Mutating a minibinder against an Azonexus Hpt domain

The target is an Hpt domain-containing protein from Azonexus sp.: MPTPSETPSPADLPQVDLSDLQATLGQEAKRIIPIVLDSFLKESAGYIAALEAAQDLETCTRFVHNLKSSSATLGVMHFSALCKEAEKVARSGDEAGFRKLAAGLIEAYGAVRQAVTAELEAMRSAQ

The starting binder is a 63-residue miniprotein: MSREAERLLRRAEEEEDDERAVRRVESELDNPFLRRVFRLILRFNRRDGMSLREIIKKFLKLI

Predicted complex (target, then binder):
Amino acid sequence: MPTPSETPSPADLPQVDLSDLQATLGQEAKRIIPIVLDSFLKESAGYIAALEAAQDLETCTRFVHNLKSSSATLGVMHFSALCKEAEKVARSGDEAGFRKLAAGLIEAYGAVRQAVTAELEAMRSAQ
Amino acid sequence: MSREAERLLRRAEEEEDDERAVRRVESELDNPFLRRVFRLILRFNRRDGMSLREIIKKFLKLI
């Protein structure tokens, strides 16, 4: 897994680390986590669609902030870090810089969607 | 712990009443996804006899 000081590997797939969520949910984790993952997929797709549609900067900043924290909750930490950087740039008033970073989020989201979907399917199969 | 989690912890600690602390955290979460996760954690950990303050702390450590 790359560190912030190293050149990221382009071949790395995003990791979904549910261990903290599992520990928080305890014995209900198997029942609840599929609901949480499904909710993430639906809401994150909407936020990405807003970025694709070039919604206003204030709206996109709120959506990227929400993507950051939602991704962190599921342990999707690289994507969360990308969202954090995009949010920082947006709040500095640099819309052009934000739009470049948002394009990167849109590109990265496909792999995130695949990883979270795979986790959801794995959990449903184990039920 | 995030800046939001630290802020919410302080807001919850300002409330002496446990139920009001829960309502404050829920109402001050800006992210609808996190509000849903918090409600789920409340629903199922409350059944297990965990105190409301412990549930709040557990959730805030998650985020």

The target's site is mostly helical. It offers nonpolar side chains (Leu21, Leu25, Ile32, Ile35, Val36, Phe40, Leu74), polar ones (Thr24, Ser39, Asn66, Ser69, Ser70, Thr73) and charges (Asp20, Glu28, Arg31, Glu43). All structures and binding outcomes here are computed predictions, not measurements.

Each variant is made from the running best, initially the starting binder, and compared with it. Mutated residues are always the binder's, and the residues they touch are the target's.

With alanine in place of Leu40 and valine in place of Ile63, is the binder predicted to attach better? Leu40 packs against target Ile32, while Ile63 only grazes Thr73.

Result: No, it is predicted to attach less well. Both contacts persist, but alanine probably covers the nonpolar Ile32 less fully than leucine does.

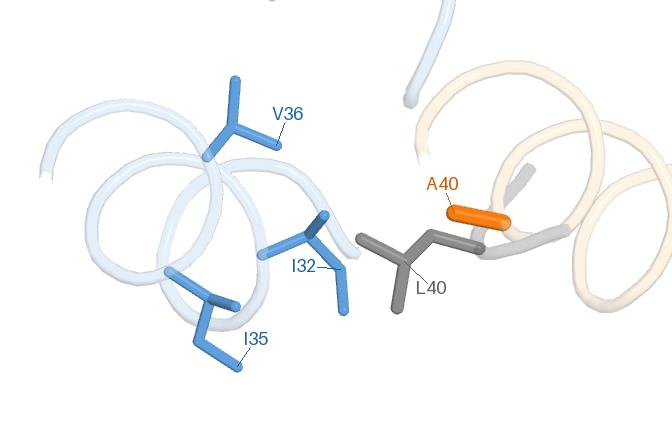
Alanine in place of Leu40 near target Ile32, Ile35 and Val36, with the old side chain gray, the new one orange and target residues blue. Here and below, any dashes link polar atoms that lie close in one sampled model; the discussion ignores those that don't recur across predictions.

Do alanine in place of Leu34 and glycine in place of Val37 reduce the predicted hold? Leu34 brushes target Ser69 and Thr73, and Val37 rests on Val36.

Result: Yes, the predicted hold is greatly reduced, and no reliable bound structure emerges. Both mutations remove nonpolar bulk, and glycine may also destabilize the binder's helix.

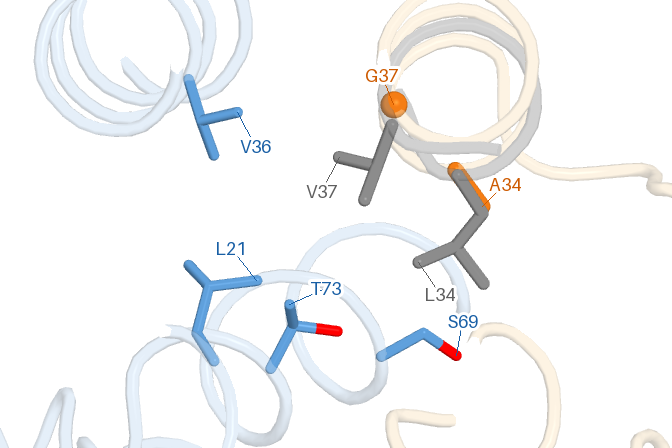
Glycine in place of Val37 and alanine in place of Leu34, with target Leu21, Val36, Ser69 and Thr73.

True or false: glutamine in place of Asn31 and glutamate in place of Lys58 would cost predicted binding. Asn31, in a loop, hydrogen-bonds to target Ser69, Ser70 and the Asn66 backbone. Lys58 lies against Thr24 and bonds to its backbone.

Result: True, much predicted binding is lost. Gln31 keeps Asn66 but loses the serines, perhaps being too long to fit them. Glu58 scarcely reaches Thr24, so either mutation could contribute.

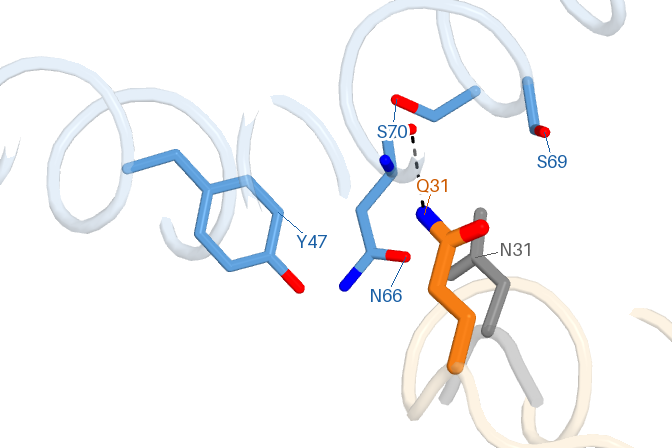
Glutamine in place of Asn31, with target Asn66, Ser69 and Ser70.

Claim: with tyrosine in place of Asn31 and serine in place of Asp48, the variant and the running best bind about equally in the model. True or false? Asn31 bonds to target Asn66, Ser69 and Ser70, while Asp48 has no lasting contact.

Result: False; the variant is predicted to bind far worse. Tyr31 bonds to His65 and lies against Asn66 and Ser69, but the original hydrogen bonds vanish. Ser48 stays unengaged, so the bulky ring is the likelier cause.

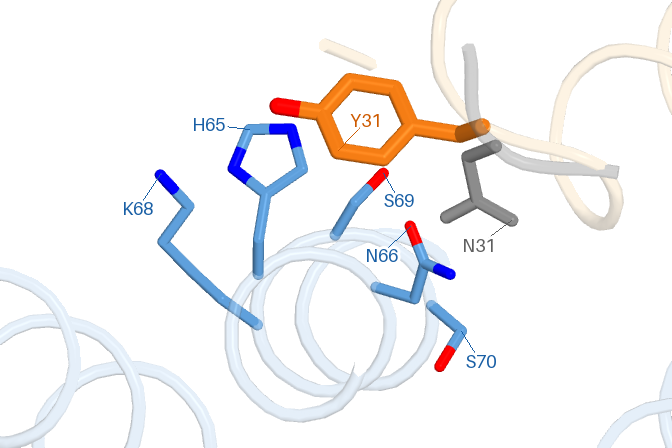
Tyrosine in place of Asn31, with target His65, Asn66, Ser69 and Ser70.

Should arginine in place of both Asp48 and Lys58 be considered a predicted gain of binding? Asp48 has no regular partner, and Lys58 bonds to the backbone of target Thr24.

Result: No, predicted binding is neutral. Arg48 reaches Gln27, while Arg58 loses the bond and only skims Ala23 and Thr24. The effects may cancel, or both may be small.

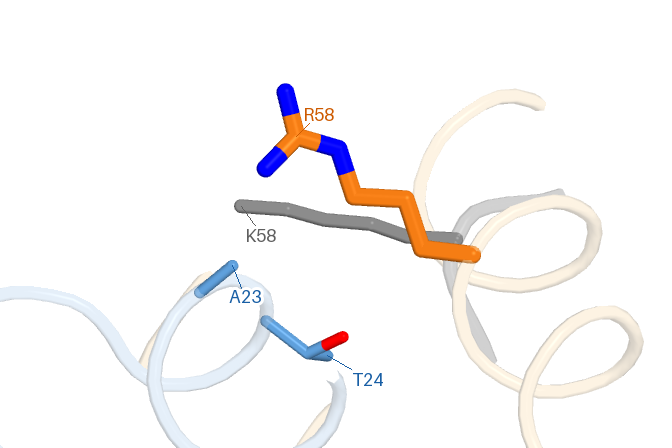
Arginine in place of Lys58, with target Ala23 and Thr24.

Give a verdict on arginine in place of Phe33 and serine in place of Lys58: tighter, looser or the same predicted binding? Phe33 sits among target Val36, Ser39, Phe40, Ser70 and Thr73, and Lys58 meets Thr24.

Result: Much looser by prediction, with no dependable placement of the binder. Burying a charge in the ring's largely nonpolar pocket is probably costly, though Ser58 may add to the loss.

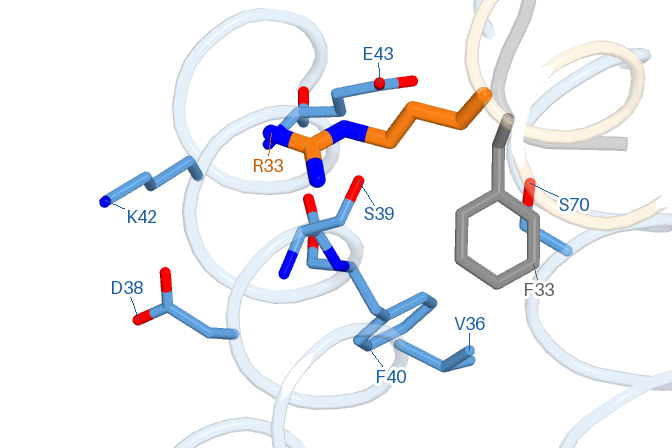
Arginine in place of Phe33, laid onto the earlier design's pose, with target Val36, Ser39, Phe40, Glu43 and Ser70.

With asparagine in place of Arg36 and lysine in place of Leu40, is the binder predicted to attach better? Arg36 hydrogen-bonds to target Ser39 and forms a salt bridge with Glu43, while Leu40 covers Ile32.

Result: No, it is predicted to attach far less well. The shorter Asn36 loses both partners, and Lys40 brings a charge to nonpolar Ile32. Either could explain the drop.

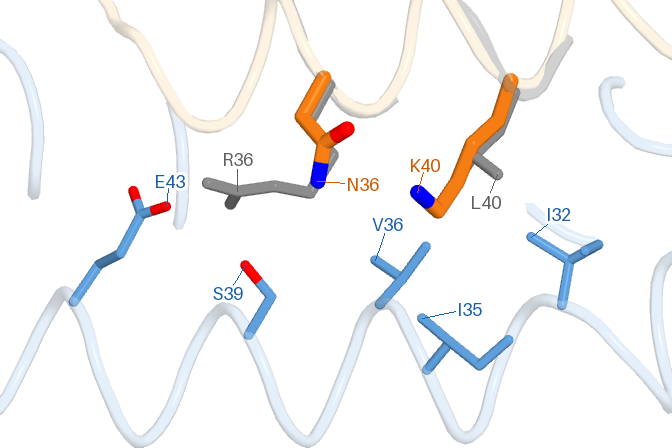
Lysine in place of Leu40 and asparagine in place of Arg36, with target Ile32, Ser39 and Glu43.

Do histidine in place of Leu34 and arginine in place of Lys61 reduce the predicted hold? Leu34 lightly touches target Ser69 and Thr73, and Lys61 has no steady partner.

Result: No, the predicted hold becomes firmer, and this variant becomes the running best, carrying both mutations forward. His34 packs against Ser69 and hydrogen-bonds to Thr73, while Arg61 stays unengaged. A polar ring plausibly suits these hydroxyl groups better than leucine. Binder Leu40 also gains target Ile35.

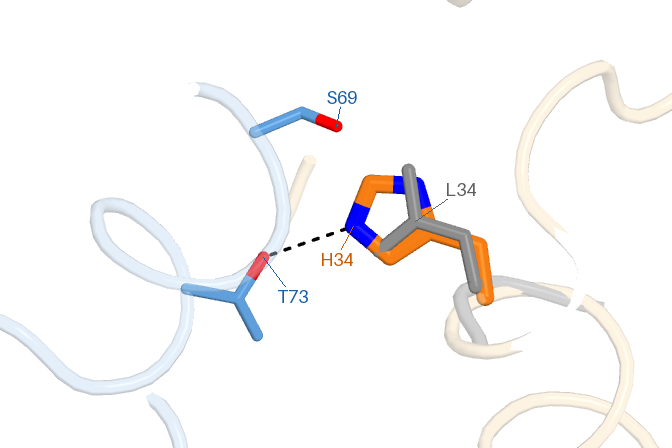
Histidine in place of Leu34, with target Ser69 and Thr73.

True or false: leucine in place of Val37 and phenylalanine in place of Leu62 would cost predicted binding. Val37 touches target Val36, and Leu62 lies across Asp20, Leu21, Thr24 and Thr73.

Result: False; predicted binding is retained without a clear gain, so the running best stands. Leu37 adds Leu21, and Phe62 keeps the same neighbors. This surface seems to tolerate extra bulk.

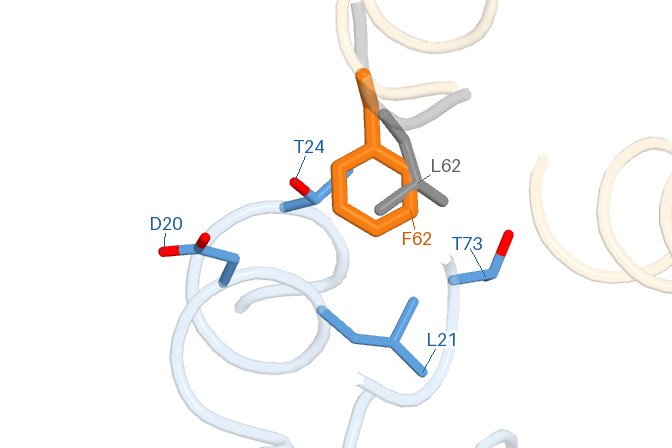
Phenylalanine in place of Leu62, with target Asp20, Leu21, Thr24 and Thr73.

Claim: with tyrosine in place of Phe44 and leucine in place of Ile63, the variant and the running best bind about equally in the model. True or false? Phe44 lies against target Glu28, Arg31 and Ile32, and Ile63 grazes Thr73.

Result: True, about equally by prediction, and neither mutation is kept. Tyr44 preserves the ring and its contacts, and Leu63 gives up what was probably a marginal touch.

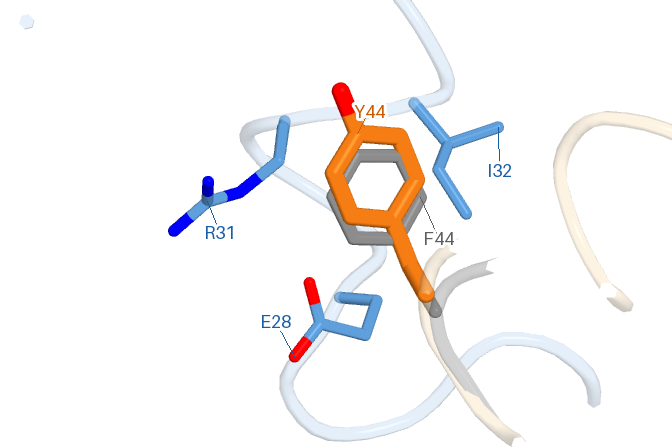
Tyrosine in place of Phe44, with target Glu28, Arg31 and Ile32.

Should leucine in place of Val37 with methionine in place of Ile41 be considered a predicted gain of binding? Val37 meets target Val36, and Ile41 now meets Leu25.

Result: Yes, it gains predicted binding and becomes the running best, with both mutations kept. Leu37 extends to Leu21, and Met41 stays on Leu25. Binder Asn45 now bonds to the backbone of target Leu25 and packs against Glu28, although some hydrogen bonds elsewhere lapse. Leu37 brought no gain alongside Phe62, so flexible methionine, or this pairing, may improve the fit.

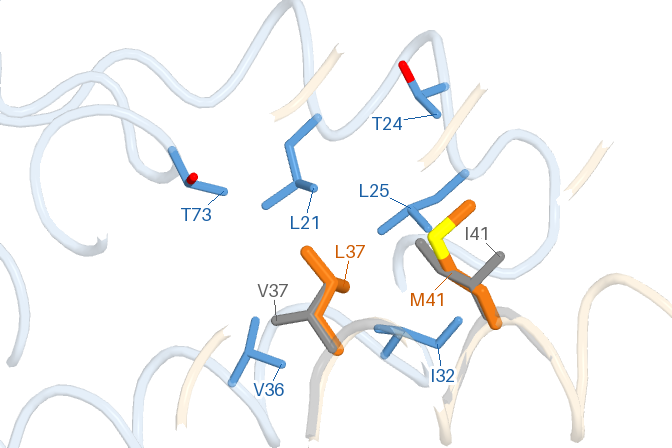
Leucine in place of Val37 and methionine in place of Ile41, with target Leu21, Leu25 and Val36.

Give a verdict on isoleucine in place of Leu40 and arginine in place of Asn45: tighter, looser or the same predicted binding? Leu40 spans target Ile32 and Ile35, while Asn45 engages Glu28 and the Leu25 backbone.

Result: Looser, by prediction. Ile40 loses Ile35, and Arg45 keeps the backbone bond but leaves Glu28. Isoleucine branches close to the backbone and may lack leucine's reach.

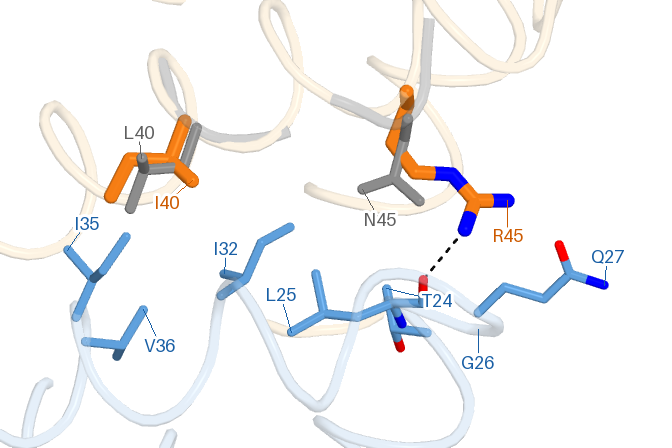
Isoleucine in place of Leu40 and arginine in place of Asn45, with target Leu25, Ile32 and Ile35.

With leucine in place of Phe44 and phenylalanine in place of Lys58, is the binder predicted to attach better? Phe44 covers target Glu28, Arg31 and Ile32, and Lys58 rests on Thr24.

Result: No, it is predicted to attach far less well. Both new residues keep the same partners, so the contacts leave the drop unexplained. A flat ring at 44 may matter, but Phe58 cannot be excluded.

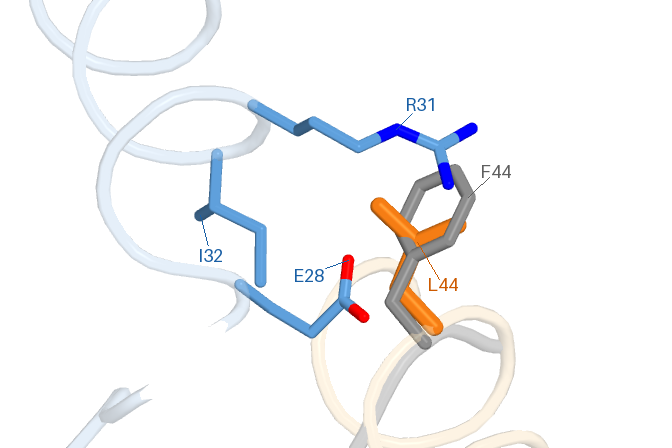
Leucine in place of Phe44, with target Glu28, Arg31 and Ile32.

Do leucine in place of Phe33 and tryptophan in place of Leu37 reduce the predicted hold? Phe33 nestles among target Val36, Phe40, Ser70, Thr73 and Leu74, while Leu37 touches Leu21 and Val36.

Result: Yes, the predicted hold is reduced. Trp37 takes over the pocket and bonds to Ser39 but leaves Leu21, and Leu33 shifts toward Glu43. Refilling the pocket from another position apparently does not restore the original fit.

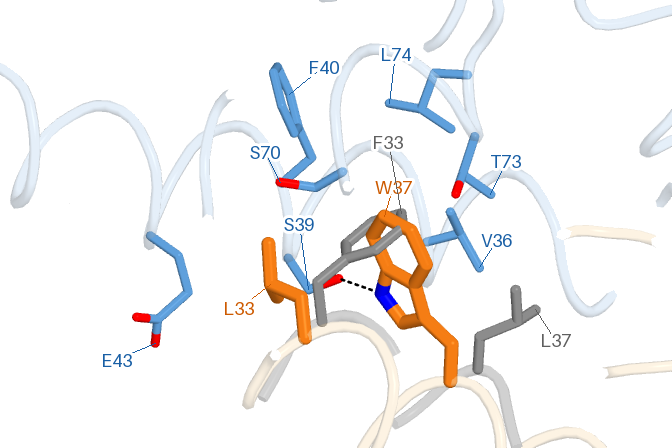
Tryptophan in place of Leu37 and leucine in place of Phe33, with target Val36, Ser39, Phe40, Glu43 and Leu74.

True or false: aspartate in place of Asn31 and leucine in place of Phe33 would cost predicted binding. Asn31 bonds to target Ser70 and the Asn66 backbone, and Phe33 fills the pocket by Phe40.

Result: True, predicted binding is lost. Asp31 bonds to Ser69 and Ser70 but sits near the like-charged Glu43, and Leu33 misses Thr73 and Leu74. Repulsion and an underfilled pocket are both plausible causes.

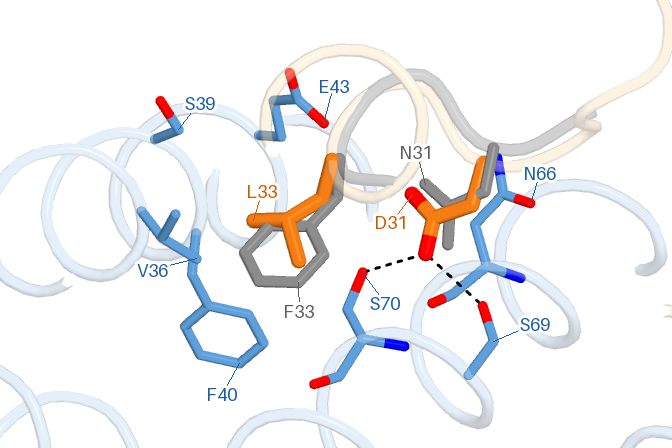
Leucine in place of Phe33 and aspartate in place of Asn31, with target Phe40, Glu43, Asn66 and Ser70.

Claim: with aspartate in place of Asn31 and lysine in place of Phe44, the variant and the running best bind about equally in the model. True or false? Asn31 links to target Asn66 and Ser70, while Phe44 lies over Glu28, Arg31 and Ile32.

Result: False; the variant is predicted to bind far worse. Asp31 trades the original hydrogen bonds for one to Tyr47. Lys44 leaves Ile32 and puts positive charge near target Arg31, which probably compounds the loss.

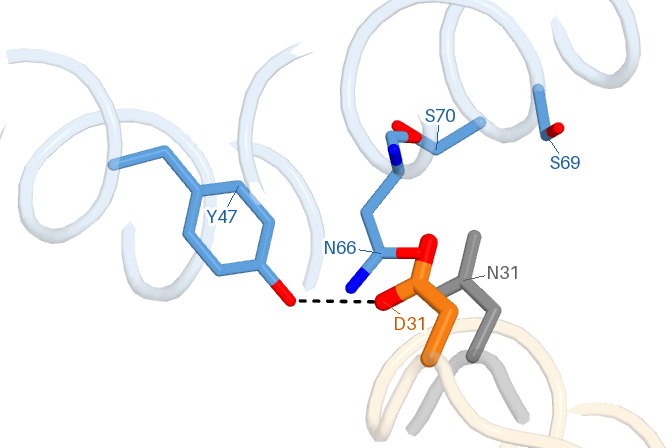
Aspartate in place of Asn31, with target Tyr47, Asn66, Ser69 and Ser70.

Should valine in place of Leu37 with leucine in place of Lys58 be considered a predicted gain of binding? Leu37 contacts target Leu21 and Val36, and Lys58 contacts Thr24.

Result: No, predicted binding is neutral. Val37 loses Leu21 and Leu58 hardly meets Thr24, so neither contact appears essential. This hints that Met41 matters more than Leu37 in their earlier joint gain.

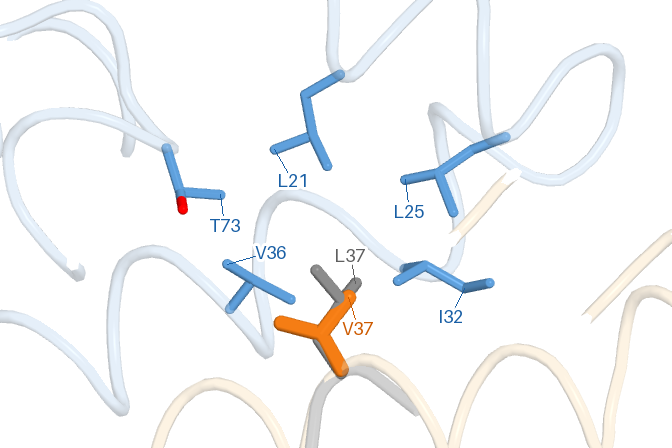
Valine in place of Leu37, with target Leu21 and Val36.

Give a verdict on proline in place of Asn45 and arginine in place of Lys58: tighter, looser or the same predicted binding? Asn45 engages target Glu28 and the Leu25 backbone, while Lys58 rests on Thr24.

Result: The same, by prediction. Pro45 loses the hydrogen bond, and both new residues make only glancing contact. The bond seems dispensable, though binder Leu62 may compensate by packing against target Asp20 and Thr73.

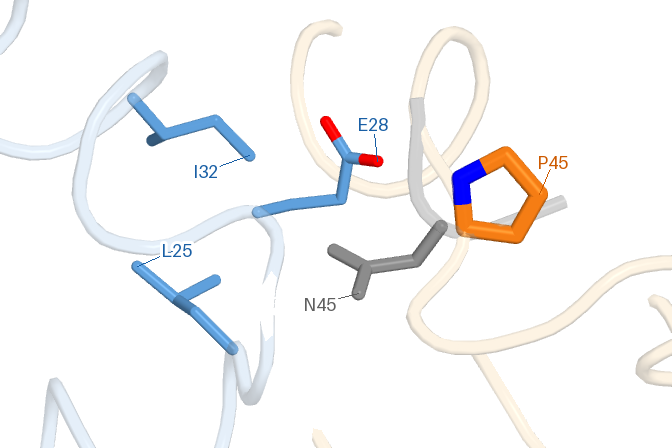
Proline in place of Asn45, with target Leu25, Glu28 and Ile32.

The overall best carries His34, Leu37, Met41 and Arg61. It is predicted to bind far better than the starting binder, with a confidently modelled interface: MSREAERLLRRAEEEEDDERAVRRVESELDNPFHRRLFRLMLRFNRRDGMSLREIIKKFLRLI

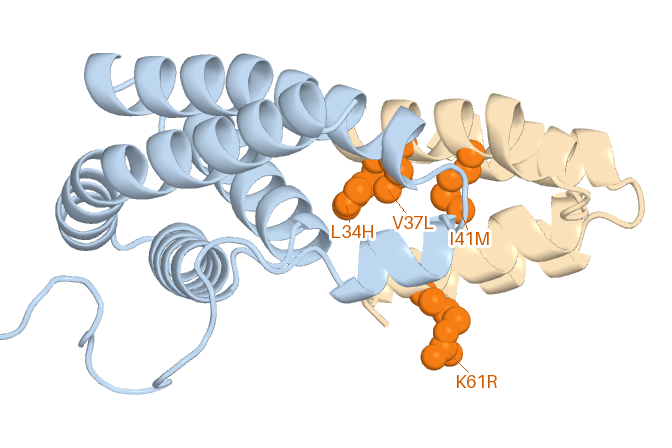
The final complex, with the target pale blue, the binder pale orange and side chains that differ from the start as orange spheres.

Because the mutations come in pairs, preferences at single positions are inferences. The predictions favor a binder helix with a nonpolar face: Phe33 in the target pocket around Val36, Phe40 and Leu74, leucine or valine at 37 on Val36, Leu40 across Ile32 and Ile35, and Met41 on Leu25. At binder position 44 they favor an aromatic ring, phenylalanine or tyrosine, over target Glu28, Arg31 and Ile32.

Beside that face, they favor well-fitted hydrogen bonds: binder Asn31 to target Asn66 and Ser70, His34 to Thr73, and probably Arg36 to Ser39. Binder positions 45, 48, 58, 62 and 63 accept at least some substitutions.

The predictions argue against charges at binder positions 33, 40 and 44, against shrinking those side chains, against glycine at 37, and against glutamine, tyrosine or aspartate in place of Asn31.